# Side-chain changes in a minibinder against an archaeal RNA-binding protein

The target is an RNA-binding protein from a Thermoprotei archaeon.

Target sequence: MPKISKLWAEIEATVRIGKKGLSENIINEIKNQLKSRGVVKIKVLRNYAEATPNFDRFRFAEEIAEKTESVLLGVRGRCILLAEKKYALKLKPKSRKRRRR

Starting binder sequence: DEDEEDDKEAERYADIIISALDKIESGKLSKEEEKKTVLKLIKYLRKLMEFLDDDIPVAIYKSLLRTKKLKPYRSDFIKDAKKNNFDYLLRN

Folding the sequences together gives this model.
Amino acid sequence: MPKISKLWAEIEATVRIGKKGLSENIINEIKNQLKSRGVVKIKVLRNYAEATPNFDRFRFAEEIAEKTESVLLGVRGRCILLAEKKYALKLKPKSRKRRRR
Amino acid sequence: DEDEEDDKEAERYADIIISALDKIESGKLSKEEEKKTVLKLIKYLRKLMEFLDDDIPVAIYKSLLRTKKLKPYRSDFIKDAKKNNFDYLLRN
């Protein structure tokens, strides 16, 4: 199982959220990728973020995690990393001797 | 080395937790068996959390508390969180 930092580096953003926002179709696609792959990286496109008054990427990420019943692994820029519950439990712990800042 | 030992220990705890989740979700447990299995899940979840990054324990707790089969046991999860000083993380 990889570490979270490796997931950020290696997982492609396979779901993009544009002007249609967090539709039922997008929620179902996220659920399907979580079921099949255990993890999903989501890109929130600028056209959605700029069109949404007071857009808060952290609140949006929590909303997605809630609606997809997944674990929010993190938010970096407009990218959101989610994992299925069992996948998240199996992620490798942070190294004691290797530190990255 | 220490990282390899930590990986093996964390994996052992995760396997116990996942096995407990599978049993709970199967719907085949009596109420007494289900309660014991949930308490085991909470115990090993606490052990696993010592290996995880800062935000991941909170995210896992939030996800588990949204799980339908675990909803009746919300007070047990909150009690464990308070005992281990995680309860402030669950308010968000």

All structures here are predicted, and every binding outcome is computed from them rather than measured.

## Variant 1: I60K

With I60K, the binder is predicted to grip the target far worse than the starting design does. Ile60, in the binder's third helix, rests against target Leu89, whereas the lysine variant cannot be placed reliably on the target. A charge is probably unwelcome on this hydrophobic patch.

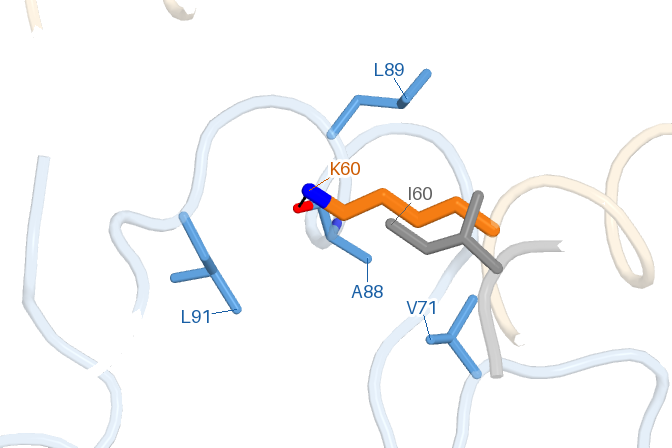
I60K beside target Val71, Ala88, Leu89 and Leu91, with the old side chain gray, the new one orange and target residues blue. Here and below, any dashes link polar atoms that lie close in one sampled model; the text goes by what most predictions agree on, which may be fewer bonds.

## Variant 2: A14F

The computed outcome of A14F for target engagement is a large loss. Ala14, in the binder's first helix, nestles against target Leu89 and Lys90. Phenylalanine keeps only the Leu89 contact, the binder shifts, and its Glu11 and Asp15 lose their salt bridges to Lys90. Despite new contacts elsewhere, the ring appears too bulky to fit.

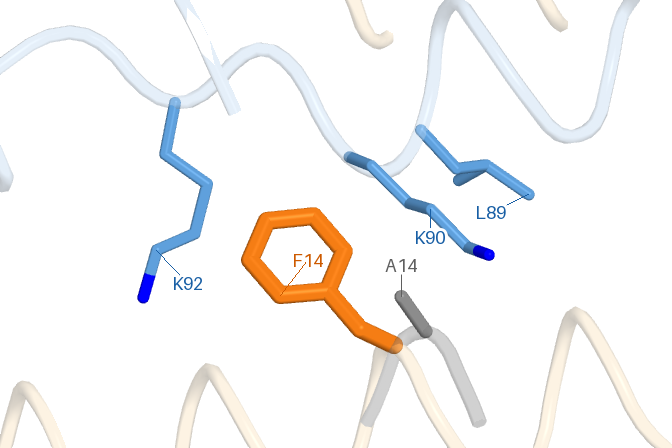
A14F with target Leu89, Lys90 and Lys92.

## Variant 3: L48I

The L48I variant is expected to bind less tightly than the starting design. Leu48, in the binder's second helix, also presses on target Leu89, which isoleucine hardly reaches. Branching closer to the backbone probably puts its bulk in a less useful place.

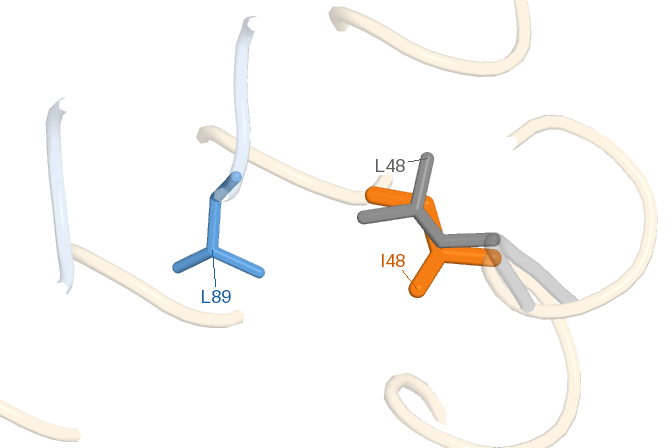
L48I with target Leu89.

## Variant 4: D7E

Relative to the starting design, D7E makes the predicted interaction neither stronger nor weaker. Asp7, in the binder's first helix, lies against target Lys92. The longer glutamate keeps that contact and adds target Pro93, to no evident benefit.

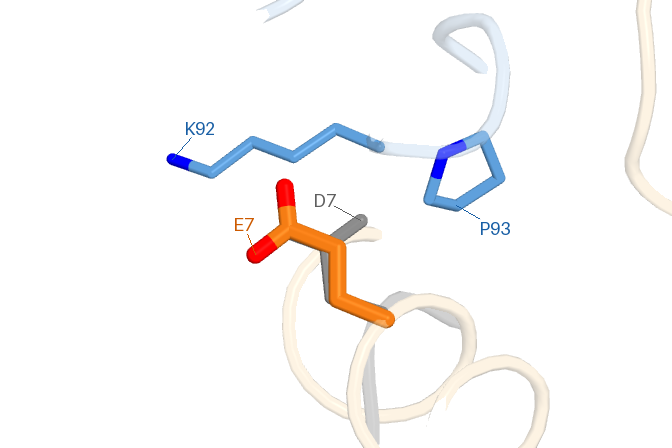
D7E with target Lys92 and Pro93.

## Variant 5: D7V

With D7V, the modelled grip stays about the same. Valine trades target Lys92 for Pro93, and binder Glu11 loses its salt bridge to target Lys90. Neither that bridge nor the charge at position 7 seems essential.

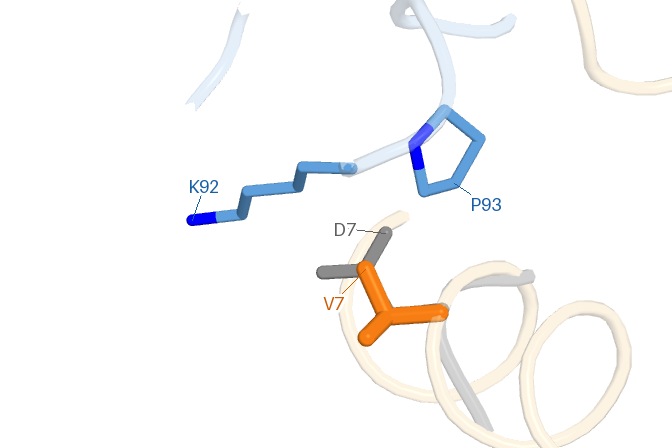
D7V with target Lys92 and Pro93.

## Variant 6: A59E

A59E leaves predicted engagement essentially unchanged. Ala59, in the binder's third helix, only grazes target Val71 and Leu72. Glutamate leans on Leu72 but brings its negative charge near target Glu62. That repulsion may offset both the added packing and new salt bridges from binder Glu25 to target Lys85 and Lys86. The starting sequence remains the best design so far.

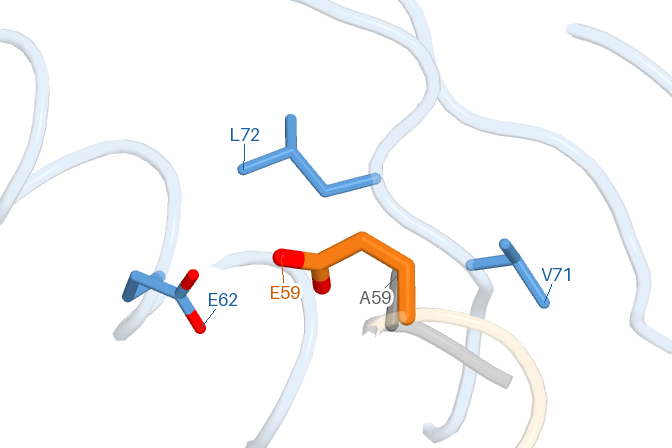
A59E with target Glu62, Val71 and Leu72.

## Variant 7: L48M

The L48M variant is expected to bind more tightly than the best design so far, and the change is carried forward. Like leucine, methionine contacts target Leu89, and its flexible, unbranched chain may supply the reach that isoleucine lacks.

Adjustments elsewhere may contribute: binder Glu25 pairs with target Lys86, binder Asp53 meets target Arg96, and binder Asp54 hydrogen-bonds to the backbone of target Lys94. Meanwhile, binder Asp7 and Glu11 let go of target Lys92 and Lys90, respectively.

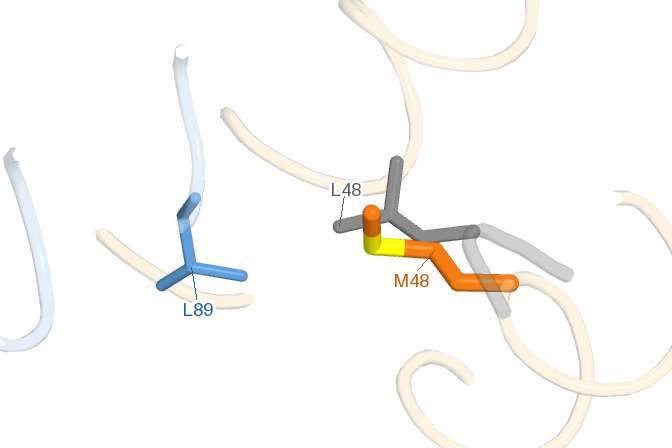
L48M with target Leu89.

## Variant 8: D3Q

Relative to the L48M design, D3Q makes no real difference to the computed interaction. At this spot, early in the binder's first helix, both side chains merely brush target Arg96. Binder Asp6 loses its salt bridge to that arginine at no apparent cost.

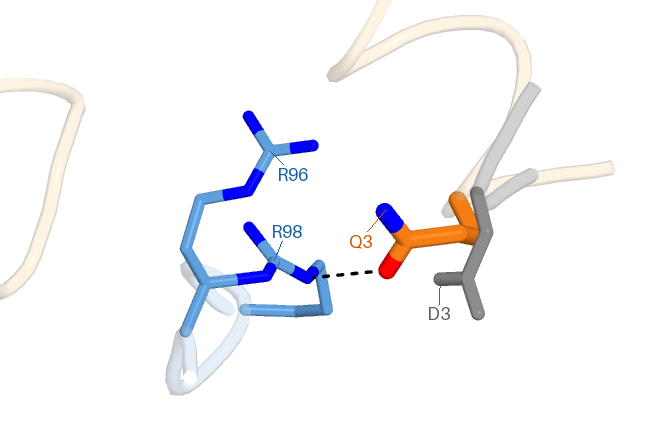
D3Q with target Arg96 and Arg98.

## Variant 9: E25K

With E25K, the predicted grip is far worse. Glu25, in the binder's first helix, forms a salt bridge with target Lys86, while lysine finds no lasting partner. Binder Leu21 also parts from Lys86, and binder Asp6 from target Arg96. Since D3Q tolerates the latter loss, charge reversal near Lys86 is the likelier cause.

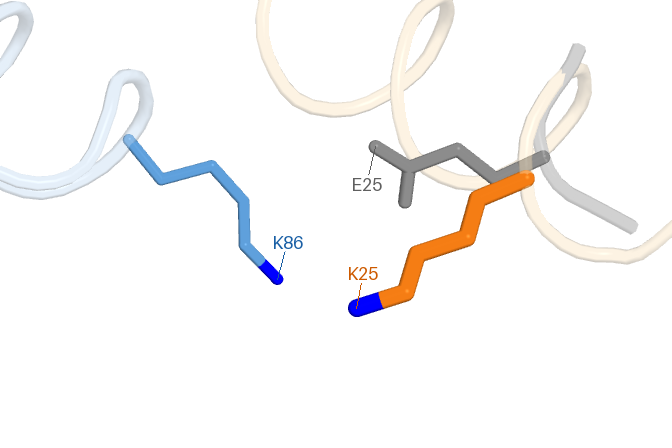
E25K with target Lys86.

## Variant 10: M49R

The modelled outcome of M49R is a large loss of engagement. Met49, in the binder's second helix, skims target Lys97, and arginine makes no stable contact. Although binder Glu11 regains target Lys90, binder Leu21 and Glu25 lose target Lys86, and binder Asp6 loses target Arg96. Extra positive charge near the target's basic tail may unsettle the wider interface.

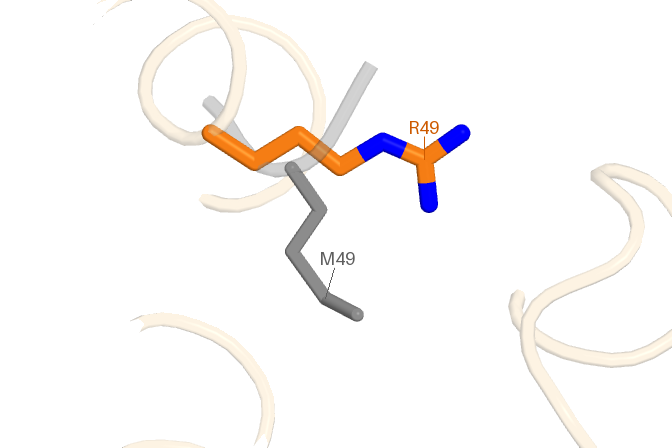
M49R, with no target residue close enough to be drawn.

## Variant 11: F51L

The F51L variant is predicted to bind more tightly than the best design so far, so this change is kept alongside L48M. Phe51, in the binder's second helix, has only glancing contact with target Arg96 and Lys97, as leucine does with target Arg98. Binder Asp54 loses its hydrogen bond to target Lys94. These contacts do not explain the gain.

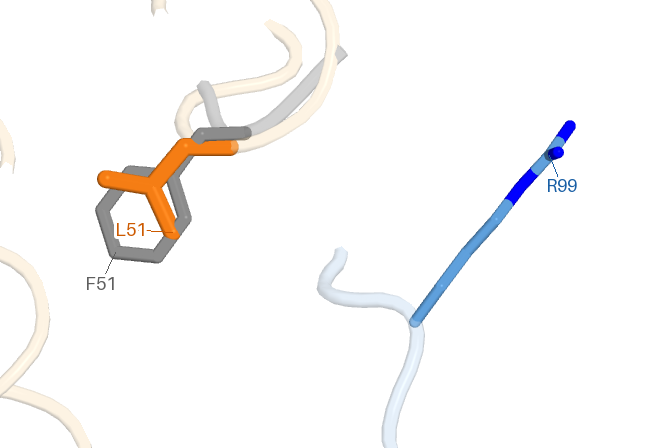
F51L with target Arg99.

## Variant 12: L52F

Relative to the design carrying L48M and F51L, L52F weakens the predicted interaction. Leucine and phenylalanine both sit against target Pro93 and Arg96 from the end of the binder's second helix, but binder Lys62 loses its salt bridge to target Glu62. The larger ring may alter how the binder seats.

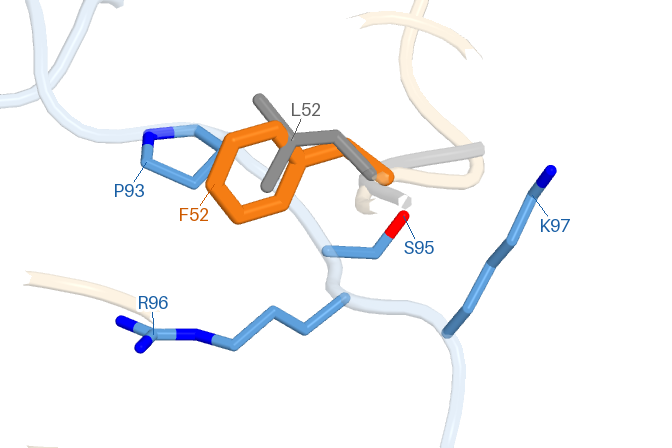
L52F with target Pro93, Ser95, Arg96 and Lys97.

## Variant 13: L39K

With L39K, the computed grip is about the same, and the change is not kept. Neither side chain holds a target contact from this part of the binder's second helix, which probably explains why the charge is tolerated. Binder Asp54 recovers its hydrogen bond to target Lys94 without evident benefit.

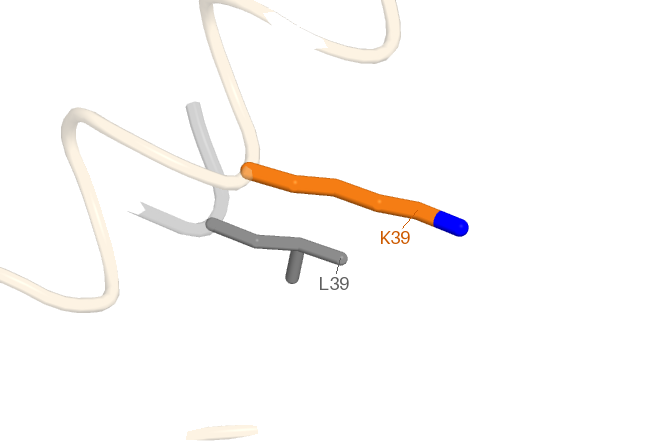
L39K, with no target residue near enough to be shown.

## Variant 14: D7E

On the best design so far, D7E brings no appreciable change in predicted engagement. Binder Asp7 now forms a salt bridge with target Arg96, whereas glutamate only brushes target Lys92 and Pro93. Binder Asp54 also slips off Pro93. Position 7 again looks forgiving.

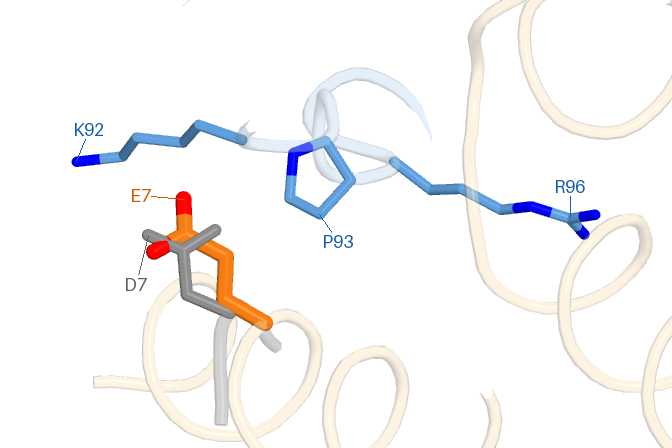
D7E with target Lys92, Pro93 and Arg96.

## Variant 15: D54E

The D54E variant is expected to bind less tightly than the best design so far. Asp54, in the loop after the binder's second helix, touches target Pro93. Glutamate keeps this contact and hydrogen-bonds to the backbone of target Lys94, but binder Leu52 comes away from Pro93. The lost nonpolar packing may outweigh the new bond.

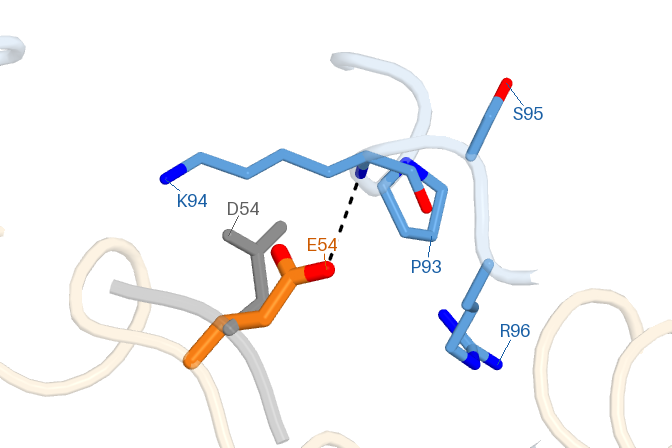
D54E with target Pro93, Lys94, Ser95 and Arg96.

## Variant 16: I18K

Relative to the best design so far, I18K makes the modelled interaction much weaker. Ile18, in the binder's first helix, spans target Lys86, Leu89 and Lys90, while lysine retains only Lys86. Binder Met48 loses Leu89, and the salt bridges from binder Asp15 and Lys62 break. A positive charge between two target lysines probably adds repulsion to the loss of hydrophobic packing.

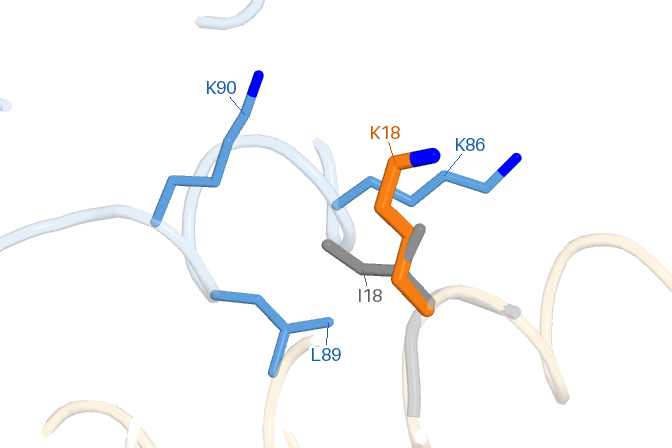
I18K with target Lys86, Leu89 and Lys90.

## The resulting design

The best design overall carries L48M and F51L. It is predicted to bind far better than the starting design, with a confidently modelled interface.

Final binder sequence: DEDEEDDKEAERYADIIISALDKIESGKLSKEEEKKTVLKLIKYLRKMMELLDDDIPVAIYKSLLRTKKLKPYRSDFIKDAKKNNFDYLLRN

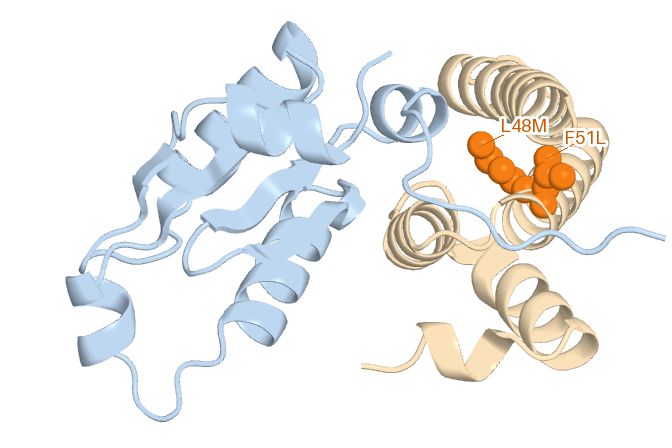
The whole final complex, with the target pale blue, the binder pale orange and the side chains changed by L48M and F51L as orange spheres.

## What this target wants from a binder

The predictions favor a close hydrophobic fit around target Leu89, supplied by binder Ala14, Ile17, Ile18, Met48 and Ile60. Among the side chains tried, they prefer small alanine at 14, nonpolar isoleucine at 18 and 60, and flexible methionine at 48.

Around this patch, they favor complementary charges: binder Asp22 and Glu25 for target Lys86, binder Asp15 for target Lys90, and binder Lys62 and Arg66 for target Glu62. Of these, only Glu25 is tested directly. Near the target's basic tail, they prefer leucine to phenylalanine at binder positions 51 and 52, and aspartate to glutamate at 54.

Binder positions 3, 7, 39 and 59 tolerate the changes tried without gaining from them. The predictions weigh most heavily against a bulky ring at 14 and positive charge at 18, 25, 49 or 60.